# Fitting a minibinder to a terminase small subunit

A leucine lies midway across the binding site on the terminase small subunit from Halostagnicola, part of a hydrophobic stripe bordered by charged side chains. An 86-residue helical minibinder covers it with its first and third helices.

Target sequence: MGSEDTYKTVHGALNRLDELTDPIRLDRDKHEIDAYLFAIESMAKTAMKKDDLREAHRLLDLRDSIDVSDEEGQIVEVPRSDALRLSVTLHSYREKLLDDGDEVSASDVEQSAAIIDRKLEQKSGETEREEQ

Starting binder: HPMTRRERRSIIALLREFLERARAILFLFVRNAEGYSPAEKERKLRKVDRIFDAKIDEVEESEQPDLITEDLIEEVFDLLDDARAQ

Predicted complex (target, then binder):
């Protein structure tokens, strides 16, 4: 099997995975992408401090999935699987901020997490109200 | 024609991306499954991590990743199909 055929085979498999769930859509103006990225990076640093390198690696992969160039457009499409991981990460970061005594930042993170959680509760194929 | 180092690295990167996306979807299926306690779900998620960590290691250590691609993809979709049927 040549390398070109292998690329085609793996891309086909990726497309099959994407067909199993619809992505969620994040508007760069309405969703605070930078806040999500900051939370992910903070928790990756925490994992590295605990020498949990696989968790740190998974969090940095999540960051890369969300940190998409704005040249790709106003909407960032995030697989639902990554959005679930983002939600868990945001709630963990909120708890860390509360442990540190930063209630204001924790409240801001809770609001950001609620946005993701609402999108995750929407069934696949439903029209999002905020796009209307 | 033998695979170049660049081609090998590109294919490994794609296979790793495939495995990470599949792992996350399998997490979704386990979390959404009905009839399991939180402790049962945690054990299932740990098992998923062990399986996918091993597959990622196999891919990253492969000198000819093109030869394992189709079998790896079939194994992963078998796992997803099994989890979805539960």

All structures and binding effects here are computed, not measured. Each mutant is made from the current lead, the best design so far. Residues belong to the binder unless marked as the target's.

## 1. E7Q/E20D

In helix 1, E7 hydrogen-bonds to target S3, while E20 has no lasting partner. Is predicted binding up, down or flat? Flat, so the starting design stays. Q7 keeps the hydrogen bond, which apparently needs no charge.

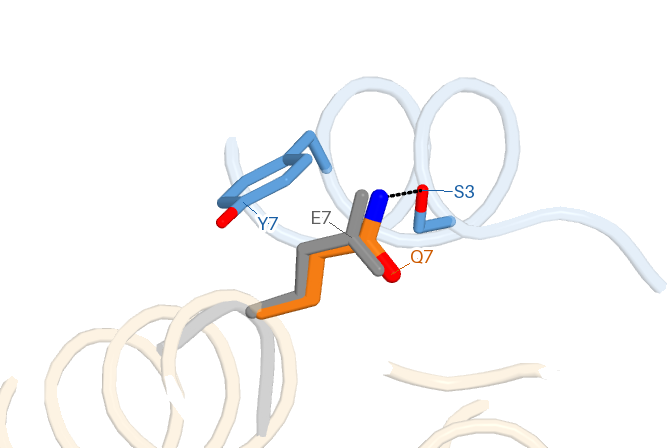
E7Q near target S3 and Y7, with the old binder laid onto the new pose: old side chain gray, new one orange, target residues blue. In every panel, a dashed line is a polar contact in that particular model; the text goes by what most predictions agree on, which may be fewer bonds.

## 2. D66S

D66, in helix 3, rests against target T6. Should D66S go into affinity maturation? It is optional: modelled binding seems unaffected, and the lead stands. Serine keeps that contact and hydrogen-bonds to the backbone of target M1, without evident benefit.

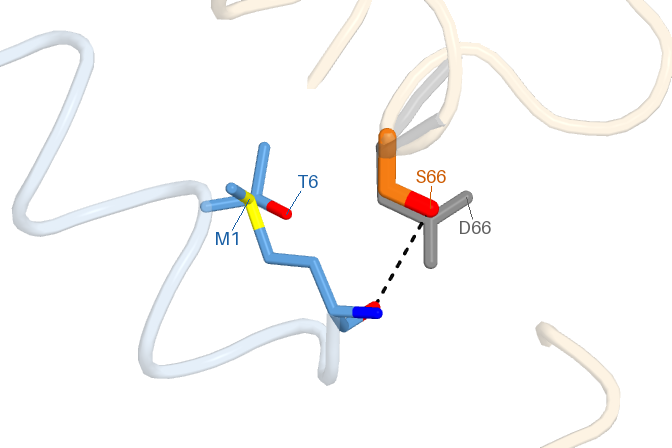
D66S beside target M1 and T6, with the old binder overlaid on the new pose.

## 3. E17K/A24D

Along helix 1, E17 grazes target L14 and A24 meets target S81. Would this mutant outbind the current lead? Most likely, the prediction says, and both replacements carry forward.

K17 remains peripheral, D24 adds a salt bridge to target R85, and R21 gains contact with target L14. The new charge pair is a plausible cause, though this mutant cannot separate the replacements.

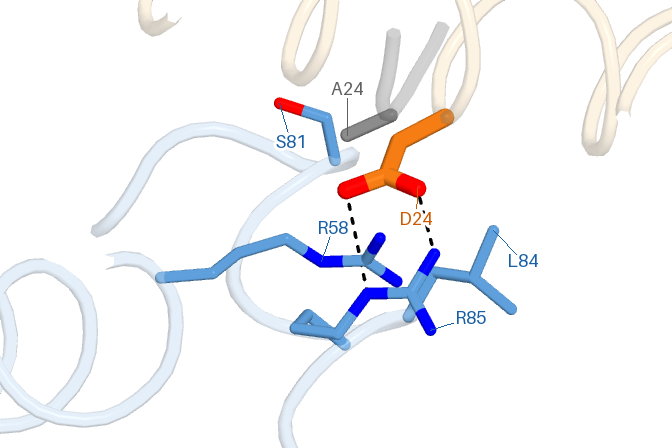
A24D among target R58, S81, L84 and R85.

## 4. L15F/I25L

L15 and I25 sit on the stripe, against target V10 and L17 respectively. What happens to binding? It is predicted to fall, so neither replacement stays.

F15 still meets target V10, while L25 shifts to target L20. R21 trades packing against target L14 and L17 for a salt bridge to target D82, and L28 loses target L84. Either new shape could be unsettling its neighbors.

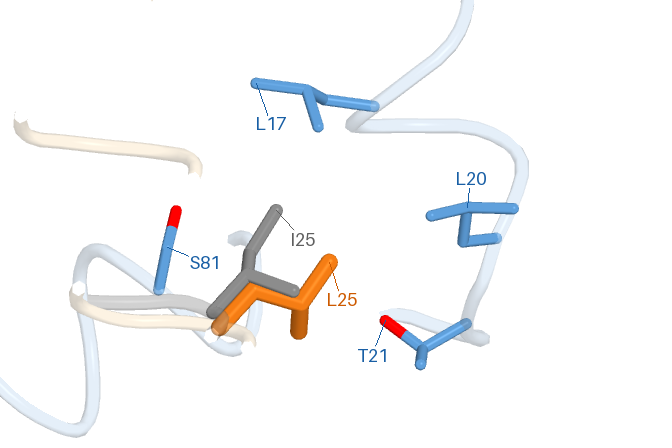
I25L with target L17, L20, T21 and S81.

## 5. I25N

This time I25, which leans on target L17, becomes a polar asparagine. Does binding rise, fall or hold? It rises in the prediction, and N25 joins the lead.

Asparagine only brushes target L17, L20, T21 and S81, so contacts do not explain the gain. Perhaps a smaller, polar residue suits the stripe's edge.

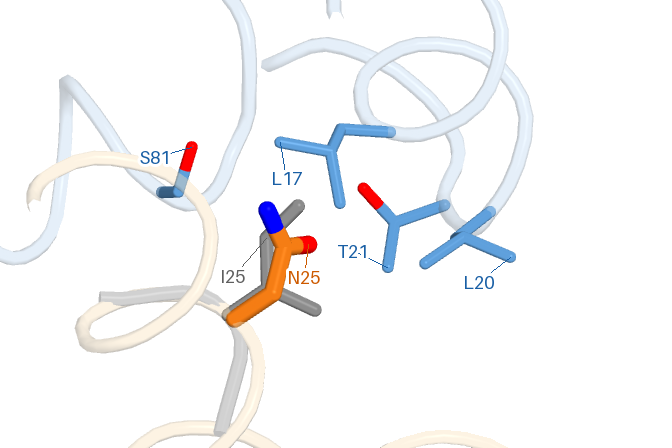
I25N with target L17, L20, T21 and S81.

## 6. I56W

I56, in helix 2, lies against target R54. Is tryptophan worth taking forward? No, it is expected to undermine binding.

W56 still touches target R54, but D57 and E60 lose their salt bridges to it, and F27 loses target L84. The bulky ring may crowd out the arginine's charged partners.

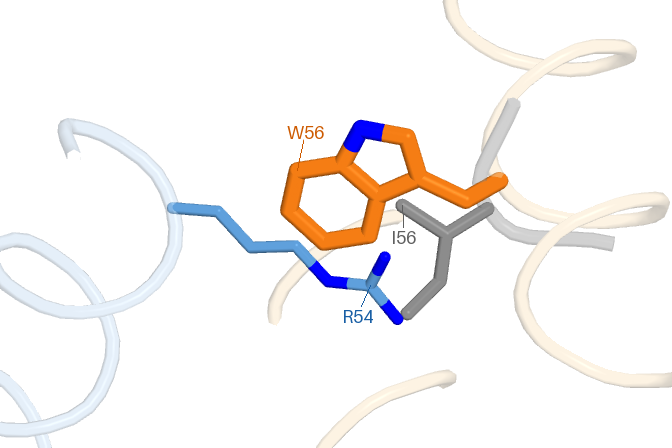
I56W beside target R54.

## 7. D24A

D24 touches target S81 and pairs with target R85. Would restoring alanine beat the current lead? Probably not: predicted binding falls far short, and D24 stays.

Alanine keeps target S81 but loses target R85. This lone replacement shows that the aspartate matters, most likely through its salt bridge.

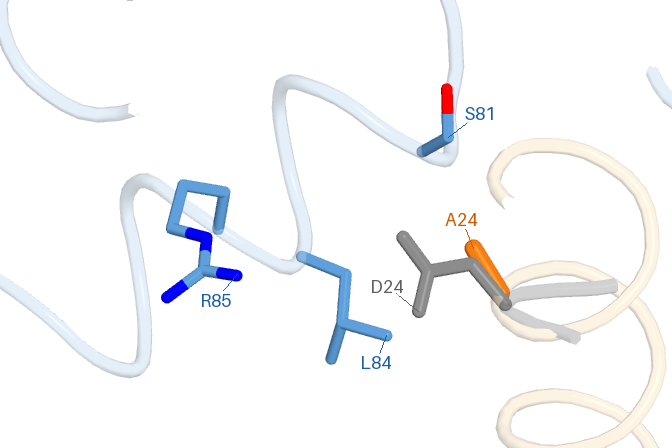
D24A near target S81, L84 and R85.

## 8. D24H/L28A

D24 pairs with target R85, and one turn along, L28 nestles among target R80, S81 and L84. How does binding respond? Computed binding drops sharply, and the mutant is discarded.

H24 finds no stable partner, A28 merely skims target R80, and E20 loses a salt bridge to target R58. Lost charge pairing and packing probably outweigh the contacts gained with target L20 and T21.

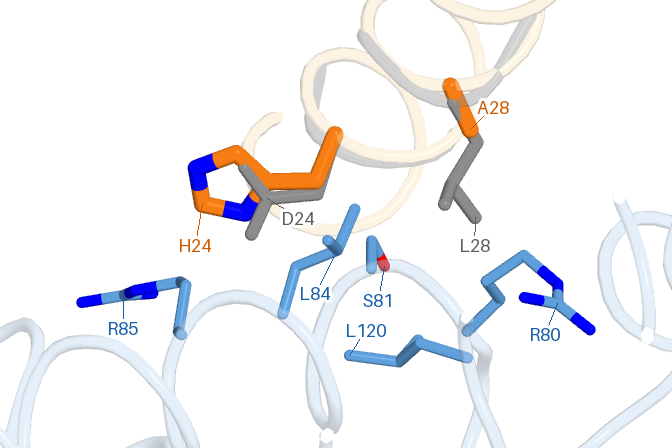
D24H/L28A among target R80, S81, L84, R85 and L120.

## 9. I11D/D24P

I11 fits against target S3, T6 and Y7, while D24 engages target S81 and R85. Up, down or flat? Predicted binding is far down, leaving the lead unchanged.

D11 hydrogen-bonds to target S3 and T6 but loses target Y7, and P24 touches target R85 without a salt bridge. Burying a charge, losing the bridge and straining the helix with proline could all contribute.

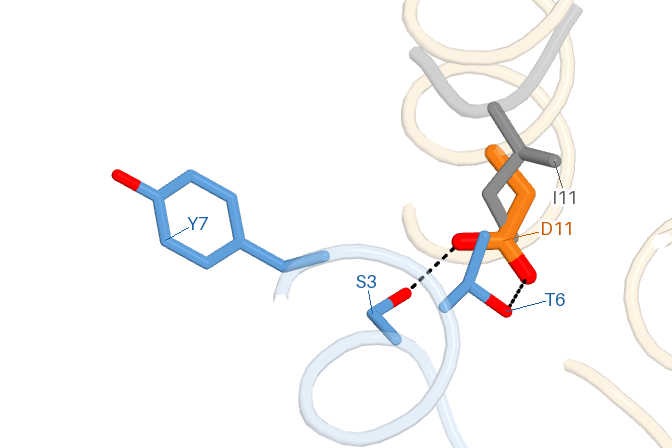
I11D beside target S3, T6 and Y7.

## 10. E7F/F18Q

E7 touches target S3, and F18 spans target A13, L14 and L17. Should this pair advance? No, it seems to damage modelled binding severely.

The mutant cannot be placed reliably on the target, so its contacts are unknown. Removing an aromatic ring from the stripe is a reasonable suspect, but E7F may share the blame.

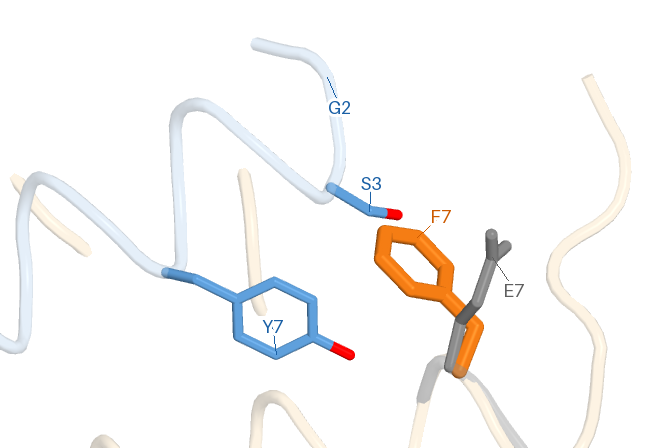
E7F near target G2, S3 and Y7, with the mutant laid onto the earlier design's pose.

## 11. L14M

L14 lies among target Y7, V10 and H11. If built, would L14M bind better than the current lead? Probably not: they are predicted to be even, so leucine stays. Methionine meets the same residues, suggesting that either hydrophobic side chain fills this space.

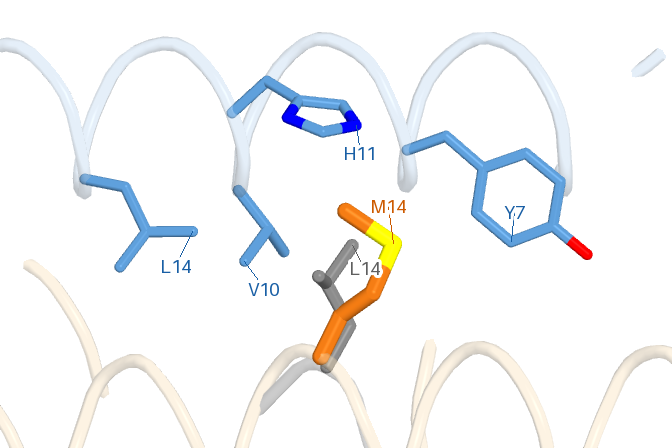
L14M among target Y7, V10, H11 and L14.

## 12. N25L/E60D

N25 sits lightly by target L17, L20, T21 and S81, while E60 in helix 2 pairs with target R54. What becomes of binding? It is expected to fall steeply, and the lead stands.

L25 presses against target L17 and S81, and R21 loses its hold on target L14, L17 and D18. The shorter D60 no longer reaches target R54. Either disruption could matter, despite new contacts with target T21 and L84.

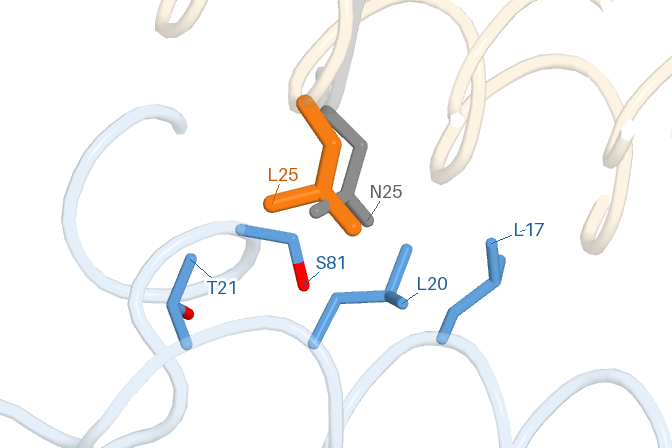
N25L with target L17, L20, T21 and S81.

## 13. N32D/E34P

N32, late in helix 1, has no regular target partner, and E34 in the following loop grazes target K123. Is binding higher, lower or level? Higher, by prediction, so both replacements enter the lead.

D32 just reaches target K123, P34 makes no lasting contact, and R16 gains a hydrogen bond to target H57. Charge attraction or a stiffer loop might help, but these sparse contacts leave the cause open.

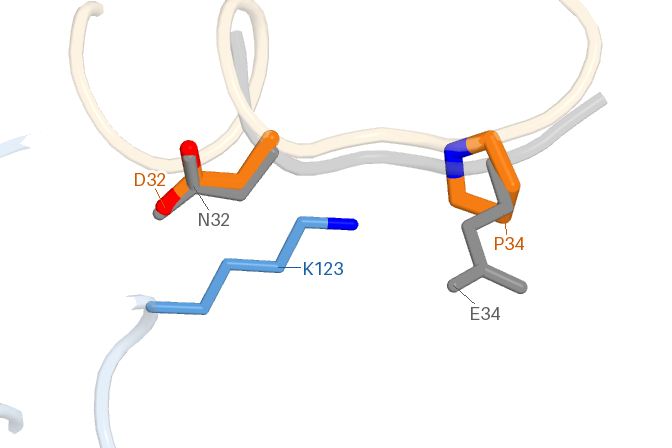
N32D/E34P near target K123.

## 14. A22W/D24M

A22 rests on target L17, while D24 meets target S81 and pairs with target R85. Do these replacements belong in affinity maturation? No, predicted binding suffers badly.

W22 scarcely reaches target L17, M24 only brushes target L84, and R16 loses its hydrogen bond. The missing salt bridge to target R85 probably hurts again, and tryptophan may be too large for alanine's place.

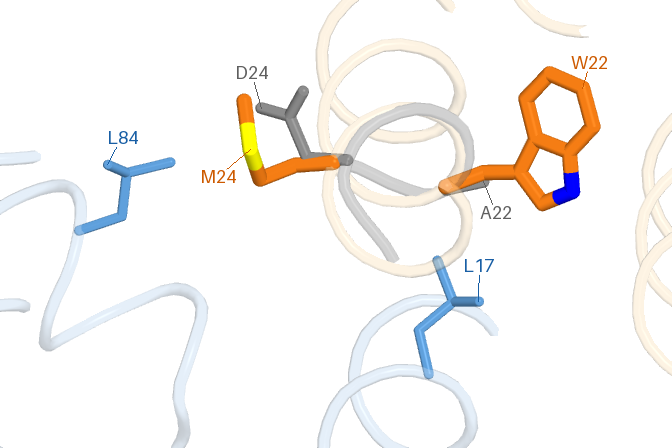
A22W/D24M near target L17 and L84, with the old binder overlaid on the new pose.

## 15. D32S

D32 makes glancing contact with target K123. Would serine outperform it? Probably not: computed binding is about equal, and D32 remains.

S32 has no steady partner, while F29 picks up target T21. A negative charge at position 32 therefore looks dispensable.

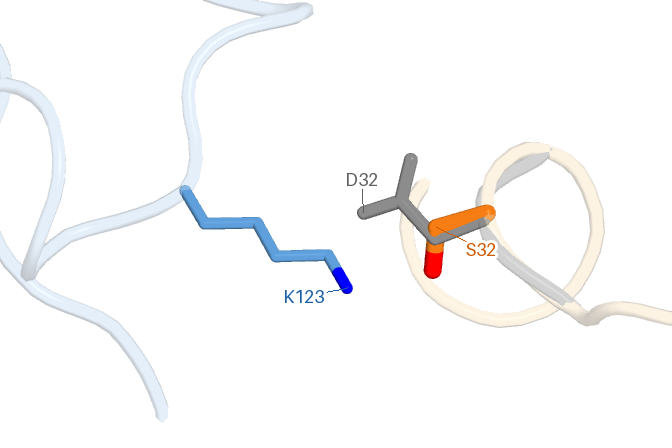
D32S near target K123.

## 16. D53G/R84K

D53 in helix 2 skims target R54, and R84 in helix 3 skims target L20. What does this pair do to binding? It is predicted to weaken it, so neither is kept.

K84 hydrogen-bonds to the backbone of target L20, but G53 and I56 lose target R54, and R23 approaches the like-charged target R85. Glycine may loosen helix 2, although its effect is not isolated.

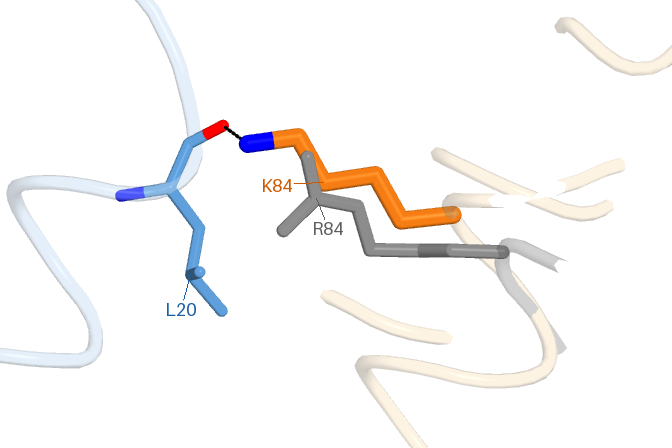
R84K beside target L20.

## What this target wants

The best design is mutant 13, carrying E17K/A24D/I25N/N32D/E34P. It has a confidently modelled interface and is predicted to bind far better than the start.

Final binder: HPMTRRERRSIIALLRKFLERARDNLFLFVRDAPGYSPAEKERKLRKVDRIFDAKIDEVEESEQPDLITEDLIEEVFDLLDDARAQ

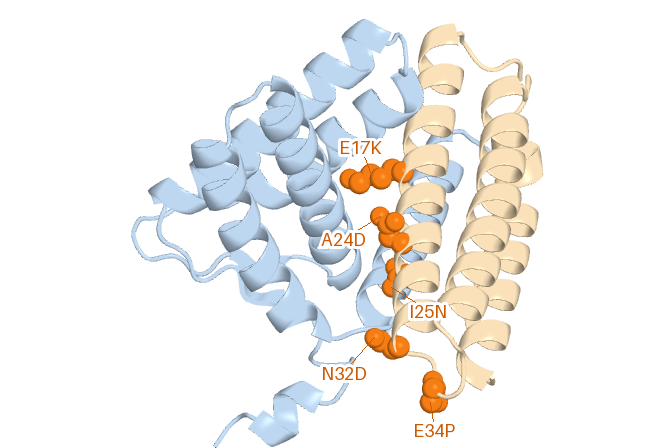
The final complex, with the target pale blue, the binder pale orange and side chains that differ from the start as orange spheres.

The predictions favor a hydrophobic face over the target helix running from T6 to L20, supplied by binder I11, L14, L15, F18, A22, I73 and F77. Nearby, L28 covers target R80, S81 and L84. Methionine serves equally at position 14, while position 25 prefers asparagine to isoleucine.

Around that face, they favor complementary charges. The clearest case is D24 opposite target R85, since every mutant that removes it fares far worse. D57 and E60 pair with target R54, E20 with target R58, and R21 with target D18 and D82. Positions 32 and 66 tolerate serine.

The predictions argue against losing the acid at 24 or placing tryptophan at 56. Less certainly, because they come in pairs, they also disfavor polar residues at 11 and 18, extra bulk at 15 and 22, leucine at 25, glycine at 53, and shorter side chains at 28 and 60.